# Mutating a nanobody against endoribonuclease YbeY

The target is endoribonuclease YbeY from a candidate division WOR-3 bacterium: MKIRVIEYGKVKLSPTFKKRIKNLLESLLRKENHRLEELNVIFTTDNRVKRINKTFLGKNKPTDVLSFNLDAVGEIYISVDTARKKAKEYGFDAEYEMARYCIHGLLHIIGYDHKDKSKASLMEKKEEEYLALWRNS

The starting nanobody, numbered sequentially along its chain: QVQLVESGGGLVQAGGSLRLSCAASGFTEDVPIMYWYRQAPGKEREWVAAILIDGSFTEYADSVKGRFTISRDNAKNTVYLQMNSLKPEDTAVYYCYVLLGRDYWGQGTQVTVSA

In silico complex, binder last:
């Protein structure tokens, strides 16, 4: 299992934050007993996420997180700009919001979804559980 | 439509070198990670190397670290895998790959390393 936290473009993250994210996601995968041999978590800009969304999903708008997986490989793309905007709007810490996006993306890779009320409730409960781990780390 | 075409495979003696190419079409500069994978007969595909589009990040499987180098020429939309100090266990079909949105695999190129 290898988890990589990658800065793409003119995005800068603290070494402490990158280590905390890696540890959080390792703990999440272990607790969910999910086999993923490789996970690349890419922190980037709204513009780059928008272009990825358009080029590969046919959607022409920014979004906070995109996640993809095939076999034992996962990719998560995080908009740092969106995280900062939403953190300011709702009074959260921006690093907390980025952690939320990482948790959300990885839970989707694992197979959680929010297609109905029951599934959405379970996924939200899991997100809260792993955000608590983030706060205590 | 994204297409990936590998080339540069062949037969080489142990200790030798090969350079693989993956020509991409339908890509833009917005493909953030490109990968090399390989599959030996009777085995599952395994990751070999990864590169970010701007070259600021490269990573390698432990089994090839120090011997293989991944690089990219964005002007030609081409990813390369320079393979040095080849070993018989490197014998495999080598694929370039992009994950985003769906699977984009090349057809593969055979590398055979003789003792």
């Amino acid at each position: 299992m290898k988890i990589r936290v990658i800065e793409y473009g003119k995005v800068k993250l603290s070494p402490t934050f990158k280590k905390r994210i890696k540890n959080l996601l390792e703990s999440l995968l272990r607790k969910e007993n999910h086999r993923l041999e490789e996970l690349n978590v890419i922190f980037t800009t709204d513009n780059r996420v928008k272009r990825i969304n358009k080029t590969f999903l046919g959607k022409n708008k920014p979004t906070d997180v995109l996640s993809f997986n095939l076999d034992a490989v996962g990719e998560i793309y995080i908009s740092v700009d969106t995280a900062r905007k939403k953190a300011k709007e709702y009074g959260f810490d921006a690093e907390y919001e980025m952690a939320r996006y990482c948790i959300h993306g990885l839970l989707h890779i694992i197979g959680y979804d929010h297609k109905d009320k029951s599934k959405a409730s379970l996924m939200e409960k899991k997100e809260e559980e792993y955000l608590a781990l983030w706060r205590n780390s | 439509q994204v297409q990936l075409v590998e080339s540069g495979g062949g037969l080489v003696q142990a200790g030798g070198s090969l350079r693989l190419s993956c020509a991409a079409s339908g890509f833009t500069e917005d493909v953030p990670i490109m990968y090399w994978y390989r599959q030996a007969p009777g085995k599952e595909r395994e990751w070999v190397a990864a590169i970010l589009i701007d070259g600021s990040f490269t990573e390698y499987a432990d089994s090839v670290k120090g011997r293989f180098t991944i690089s990219r020429d964005n002007a030609k939309n081409t990813v390369y895998l320079q393979m040095n100090s080849l070993k018989p266990e490197d014998t495999a079909v080598y694929y370039c790959y992009v994950l985003l949105g769906r699977d984009y695999w090349g057809q593969g190129t055979q590398v055979t390393v003789s003792a």

All structures and binding outcomes here are computed, and none is measured.

## Round 1: leucine in place of Pro32 and Ile33

Introduced into the binder's CDR1, leucines in place of Pro32 and Ile33 give a lower predicted affinity. In the starting design, Pro32 rests against the target's Tyr8, Ile52 and Tyr77, and Ile33 against its Asn40 and Ile42. The mutant cannot be placed reliably on the target, and this round cannot separate the two mutations.

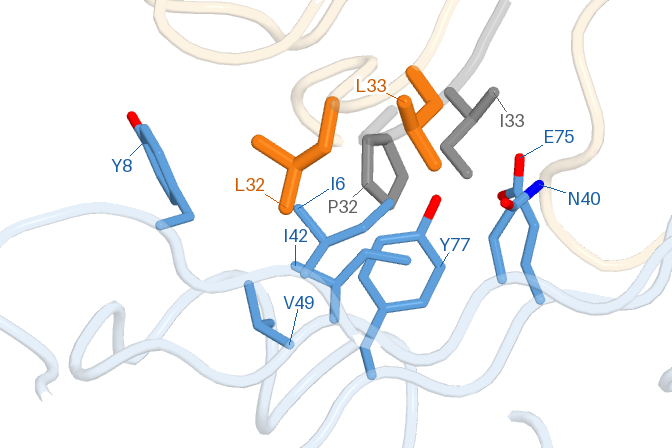
Leucines at 32 and 33 near the target's Tyr8, Asn40, Ile42 and Tyr77, with old side chains gray, new ones orange and target residues blue. Dashes in these pictures mark polar contacts in a single prediction; a bond that most other predictions lack is treated as absent in the text.

## Round 2: phenylalanine in place of Leu100

As a variant of the current lead, still the starting design, phenylalanine in place of Leu100 is predicted to bind more weakly. This CDR3 leucine sits among the target's Phe56, Phe68 and Tyr77. The mutant has no convincing pose, perhaps because a larger, rigid ring does not fit that aromatic cluster.

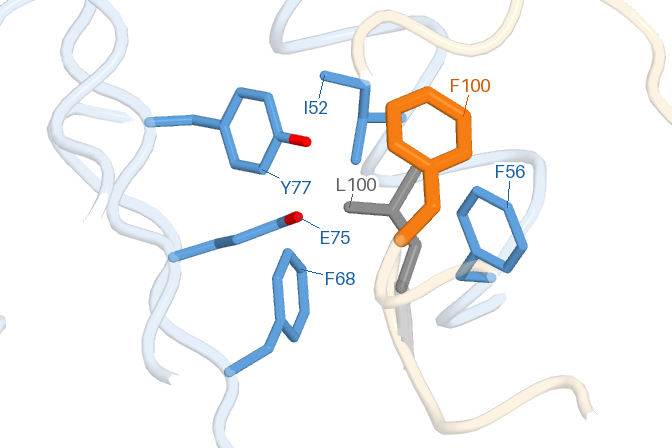
Phenylalanine in place of Leu100, with the target's Phe56, Phe68 and Tyr77.

## Round 3: leucine in place of Pro32

Leucine in place of Pro32, by itself, has a neutral influence on predicted binding. It keeps the proline's partners and also reaches the target's Arg48, whose side of the interface gains a hydrogen bond from the backbone of binder Glu29. The lead is unchanged, and the loss in round 1 probably involved Leu33, alone or in combination.

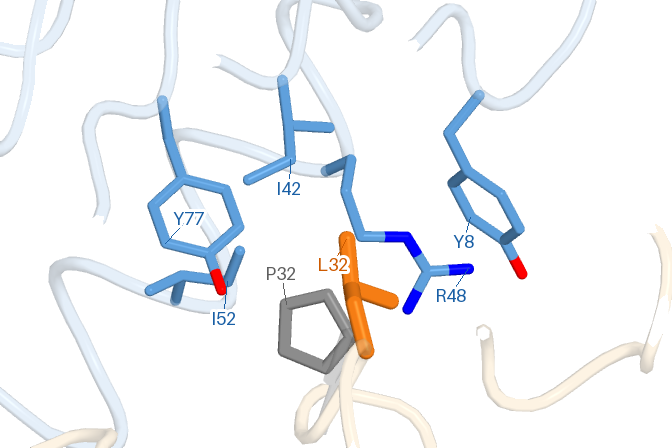
Leucine in place of Pro32, with the target's Tyr8, Arg48, Ile52 and Tyr77.

## Round 4: serine in place of Thr28

If the binder acquires serine in place of Thr28, the complex is expected to be about as stable as before. This CDR1 threonine has no persistent contact, and serine only grazes the target's Thr55. A methyl group at the rim seems to matter little, and threonine stays.

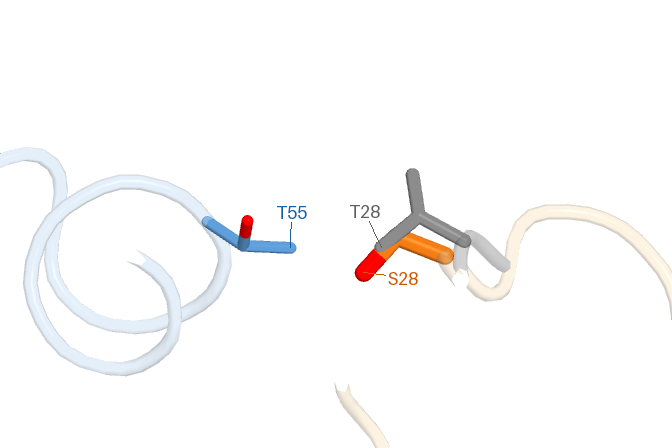
Serine in place of Thr28, with the target's Thr55.

## Round 5: aspartate in place of Ile33

Aspartate in place of Ile33 is classed as affinity-reducing in the prediction. Isoleucine covers Asn40 and Ile42 on the target's strands, whereas the mutant finds no reliable pose. Burying a carboxylate there, near the target's Glu75, would plausibly be costly.

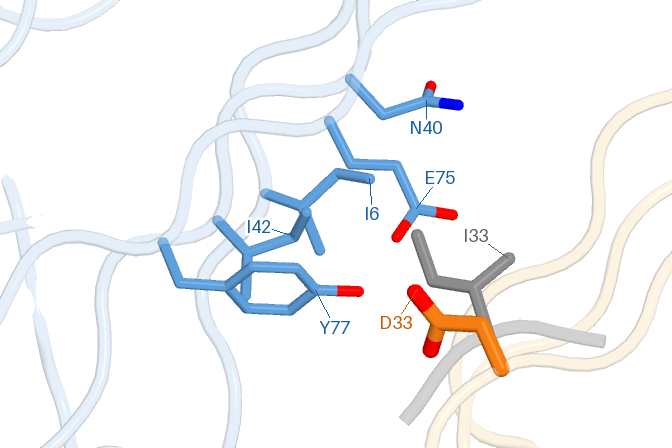
Aspartate in place of Ile33, laid onto the earlier design's pose, with the target's Asn40, Ile42 and Glu75.

## Round 6: valine in place of Tyr97, glycine in place of Arg102

Introduced into CDR3, valine in place of Tyr97 and glycine in place of Arg102 greatly improve the predicted affinity. Tyr97 lay against the target's Leu70, which valine hardly reaches, and neither residue at 102 holds a steady contact. The gains appear elsewhere: the binder's framework Tyr37 now meets Leu70 and hydrogen-bonds to its backbone, and its Phe27 meets the target's Phe56. Some packing is lost, including that of binder Leu99 on target Phe68.

Removing the ring at 97 may give Tyr37 room, but neither mutation is tested alone. Both go forward in the new lead.

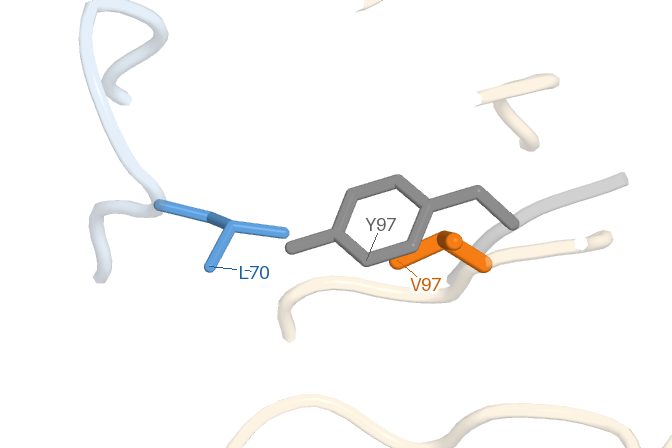
Valine in place of Tyr97, with the target's Leu70.

## Round 7: asparagine in place of Leu99

The variant with asparagine in place of Leu99 is a weaker predicted binder than the current lead. This CDR3 leucine nestles against the target's Asn69, Leu70, Val73 and Glu75. Asparagine hydrogen-bonds to the Val73 backbone but gives up the packing on Asn69 and Val73. The bond apparently does not repay the lost nonpolar contact.

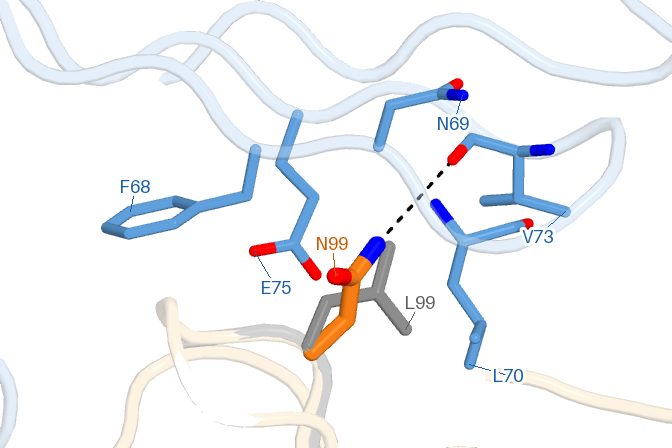
Asparagine in place of Leu99, with the target's Asn69, Leu70, Val73 and Glu75.

## Round 8: serine in place of Asp103

Serine in place of Asp103, also in CDR3, favors binding in the model. Aspartate only brushes the target's Asn69 and Leu70, and serine only Leu70, while binder Trp47 regains its contact with target Glu38. The contacts explain little, though shedding a negative charge near an acidic stretch of the target may help. Ser103 joins the lead.

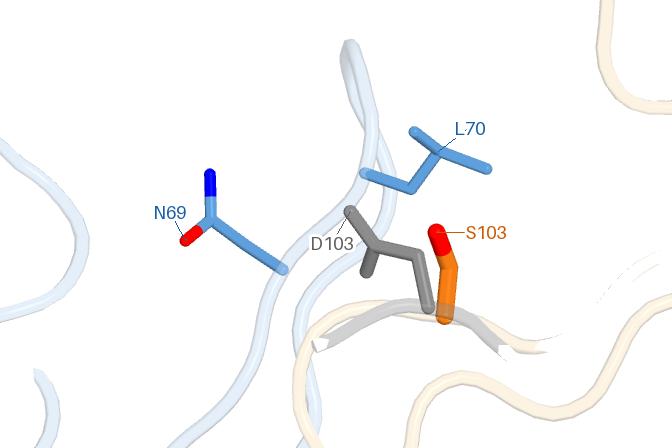
Serine in place of Asp103, with the target's Asn69 and Leu70.

## Round 9: asparagine in place of Leu99, with Ser103 present

If the updated lead acquires asparagine in place of Leu99, the complex is expected to be far less stable. The leucine has the same partners as in round 7, but now the mutant yields no trustworthy pose. This again suggests that the patch around the target's Leu70 and Val73 needs a hydrophobic partner.

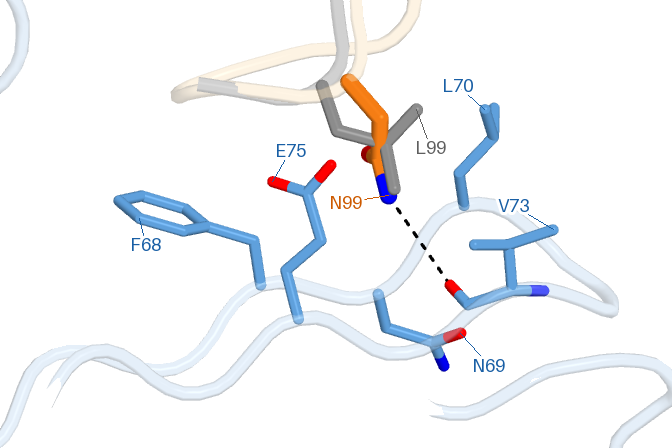
Asparagine in place of Leu99, with the target's Phe68, Asn69, Leu70, Val73 and Glu75.

## Round 10: leucine in place of Ile33, asparagine in place of Leu99

Leucine in place of Ile33 with asparagine in place of Leu99 is classed as strongly affinity-reducing in the prediction. Leu33 keeps the isoleucine's contacts with the target's Asn40, Ile42 and Glu75. Asn99 hydrogen-bonds to the target backbone at Leu70 and Val73 but loses packing on Asn69 and Val73. Since Asn99 alone causes a large drop, we learn little about Leu33.

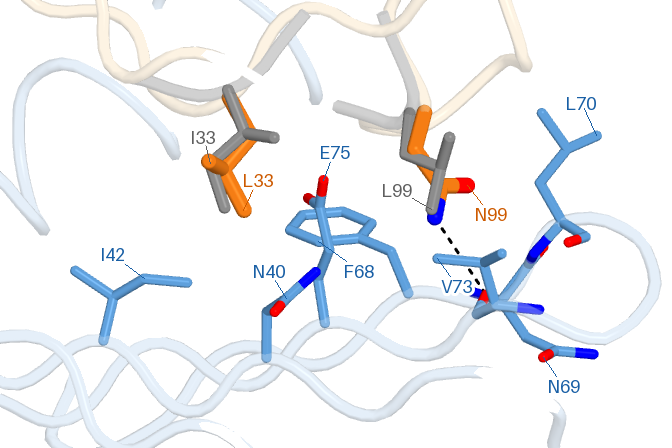
Leucine at 33 and asparagine at 99, with the target's Asn40, Ile42, Leu70, Val73 and Glu75.

## Round 11: valine in place of Ile53, asparagine in place of Leu99

Introduced together, valine in place of Ile53 and asparagine in place of Leu99 leave the predicted affinity badly compromised. In CDR2, valine settles against the target's Tyr8, which isoleucine only skimmed. Asn99 makes the same backbone bonds as in round 10, and whatever valine offers does not offset the likely cost of losing Leu99.

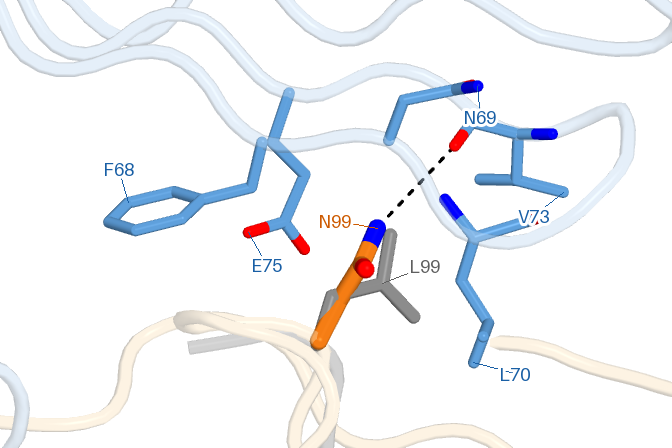
Asparagine in place of Leu99, with the target's Leu70, Val73 and Glu75.

## Round 12: glutamate in place of Asp30, asparagine in place of Leu99

The variant with glutamate in place of Asp30 and asparagine in place of Leu99 is predicted to be a much weaker binder. Asp30, in CDR1, forms salt bridges with the target's Arg48 and Arg51, while glutamate here makes only glancing contact with Arg51 and Phe56. Asn99 still lies against the target's Leu70 and Glu75, without backbone hydrogen bonds. Both sites lose contacts, but Asn99 could account for the result by itself.

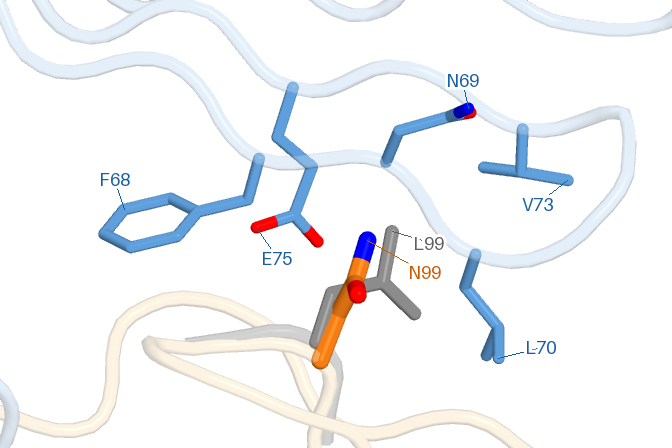
Asparagine in place of Leu99, with the target's Asn69, Leu70 and Glu75.

## Round 13: tryptophan in place of Tyr35

Tryptophan in place of Tyr35, at the end of CDR1, disfavors binding in the model. Tyrosine hydrogen-bonds to the target's Asn40 and Glu75 and leans on Val73 and Glu75. Tryptophan keeps the Glu75 bond and the Val73 contact but loses the rest. A hydroxyl can both donate and accept, so it probably serves this polar pair better than an indole NH.

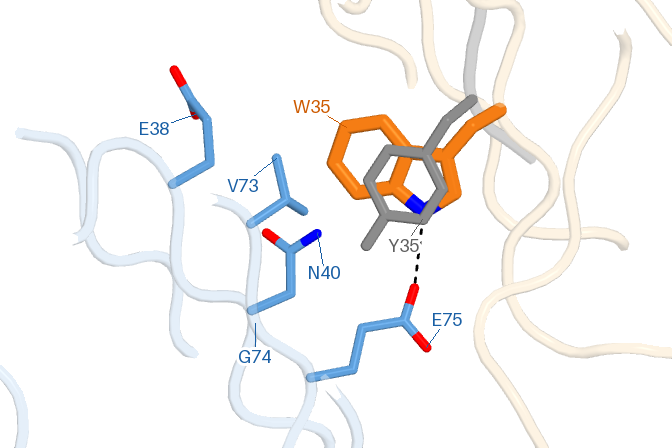
Tryptophan in place of Tyr35, with the target's Asn40, Val73 and Glu75.

## Round 14: lysine in place of Leu99

If the binder acquires lysine in place of Leu99, the modelled complex becomes far less stable. One could imagine lysine pairing with the target's Glu75, but no dependable pose emerges. As with asparagine, a polar group seems a poor substitute for leucine against the target's Leu70 and Val73.

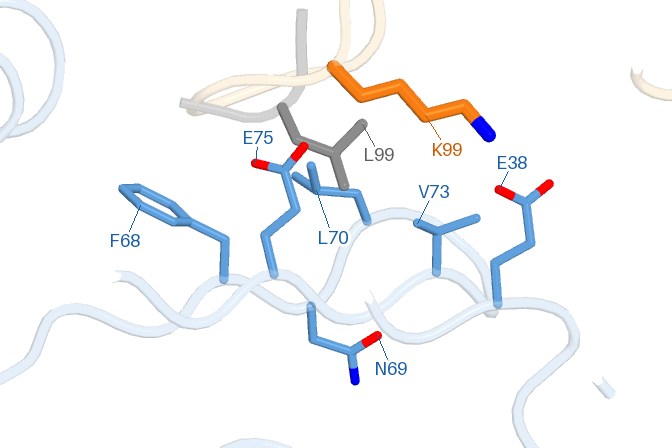
Lysine in place of Leu99, with the target's Leu70, Val73 and Glu75.

## Round 15: leucine in place of Pro32, proline in place of Gly102

Leucine in place of Pro32 with proline in place of Gly102 is classed as affinity-enhancing in the prediction. Leu32 retains the target's Tyr8 and Tyr77 and adds Arg48. Gly102 grazed the target's Phe68, and proline has no lasting contact. Elsewhere, binder Tyr37 extends onto target Asp71 and Val73, while binder Leu52 slips off target Ile6.

Proline may stiffen CDR3 usefully. Leu32 was neutral in round 3, but on a different background, so the credit remains unassigned. Both mutations enter the lead.

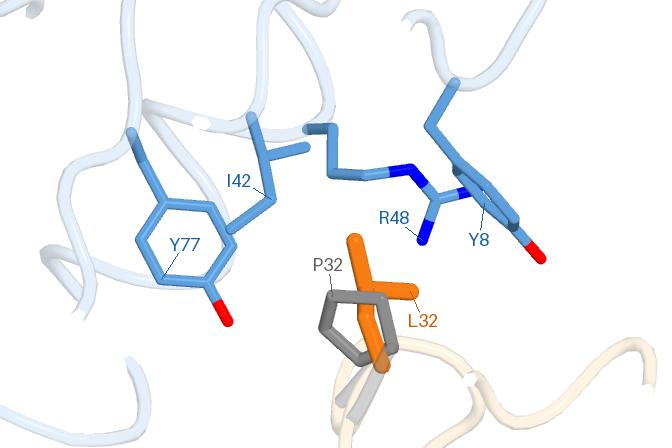
Leucine in place of Pro32, with the target's Tyr8, Arg48 and Tyr77.

## Round 16: glutamate in place of Asp30

Introduced alone, glutamate in place of Asp30 roughly conserves the predicted affinity. Aspartate bridges to the target's Arg48 and Arg51 and lies against Ile52. Glutamate loses the Arg48 bridge but reaches the target's Phe56, which binder Val31 lets go. The exchange appears even, and Asp30 stays.

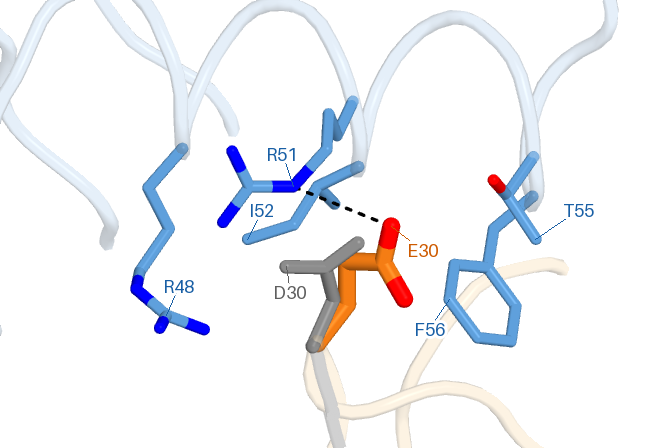
Glutamate in place of Asp30, with the target's Arg48, Arg51, Ile52 and Phe56.

## Round 17: glutamine in place of Asp30

The variant with glutamine in place of Asp30 is predicted to bind about as well as the current lead. The salt bridges disappear, and glutamine instead rests on the target's Arg51 and Phe56 and hydrogen-bonds to Thr55. The charge thus seems dispensable when other contacts replace it. The lead keeps aspartate.

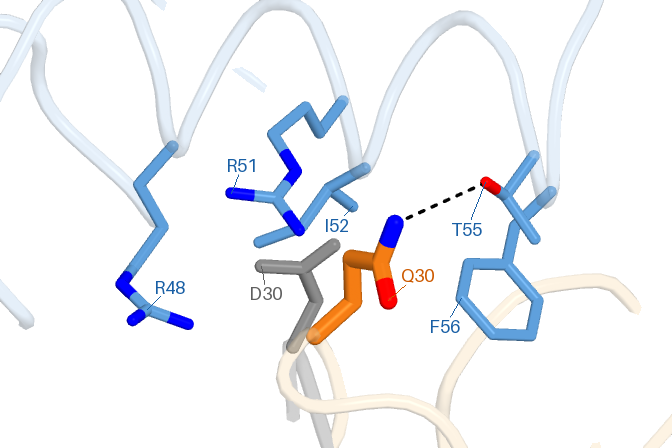
Glutamine in place of Asp30, with the target's Arg48, Arg51, Thr55 and Phe56.

## Round 18: tryptophan in place of Leu52

Tryptophan in place of Leu52, in CDR2, favors predicted binding. Leucine meets only the target's Tyr8, whereas the indole spreads across Ile6, Tyr8 and Ile42. Binder Ile33 yields its contact with Ile42, and binder Leu32 its contact with target Arg48. The broad ring probably covers this hydrophobic strand surface better, and Trp52 is kept.

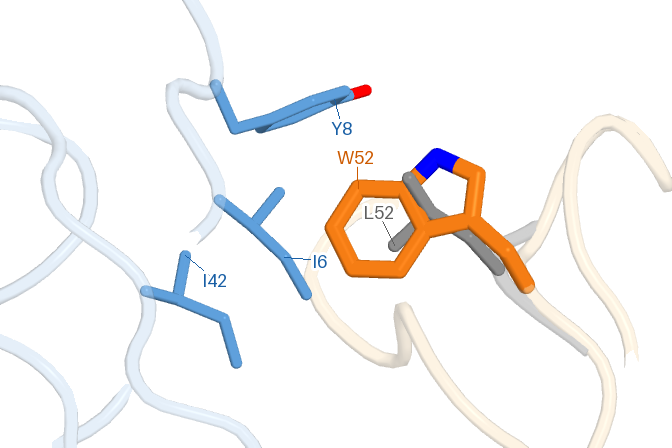
Tryptophan in place of Leu52, with the target's Ile6, Tyr8 and Ile42.

## The final design

The best design carries Leu32, Trp52, Val97, Pro102 and Ser103. It has a confidently modelled interface and is predicted to bind far better than the starting nanobody.

Its sequence is: QVQLVESGGGLVQAGGSLRLSCAASGFTEDVLIMYWYRQAPGKEREWVAAIWIDGSFTEYADSVKGRFTISRDNAKNTVYLQMNSLKPEDTAVYYCVVLLGPSYWGQGTQVTVSA

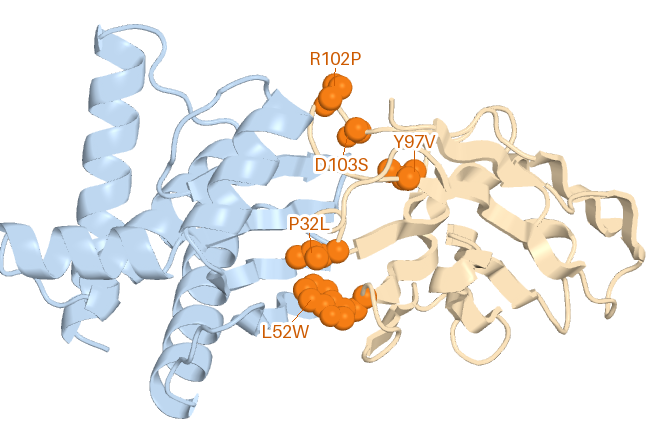
The final complex, with the target pale blue, the binder pale orange and side chains that differ from the start as orange spheres.

## What this target wants from a binder

The predictions favor hydrophobic cover of the target's 68–75 segment, supplied by binder Leu99, with Tyr37 and Trp105 also on target Leu70. They favor leucine at binder position 100 against the target's Phe56, Phe68 and Tyr77, and a large aromatic at 52 across its Ile6, Tyr8 and Ile42. Between these patches, binder Tyr35 bonds to the target's Asn40 and Glu75, with a nonpolar Ile33 alongside.

At the edges, binder Glu29, Asp30 and Glu59 pair with target arginines, although position 30 also accepts glutamate or glutamine. In CDR3, the models prefer serine to aspartate at 103, and favor Val97 and Pro102 in the combinations tried, though none of these makes much direct contact.

The predictions argue against asparagine or lysine at binder position 99, aspartate at 33, and bulkier side chains at 35 and 100. Above all, they disfavor trading the packing of Leu99 for new hydrogen bonds.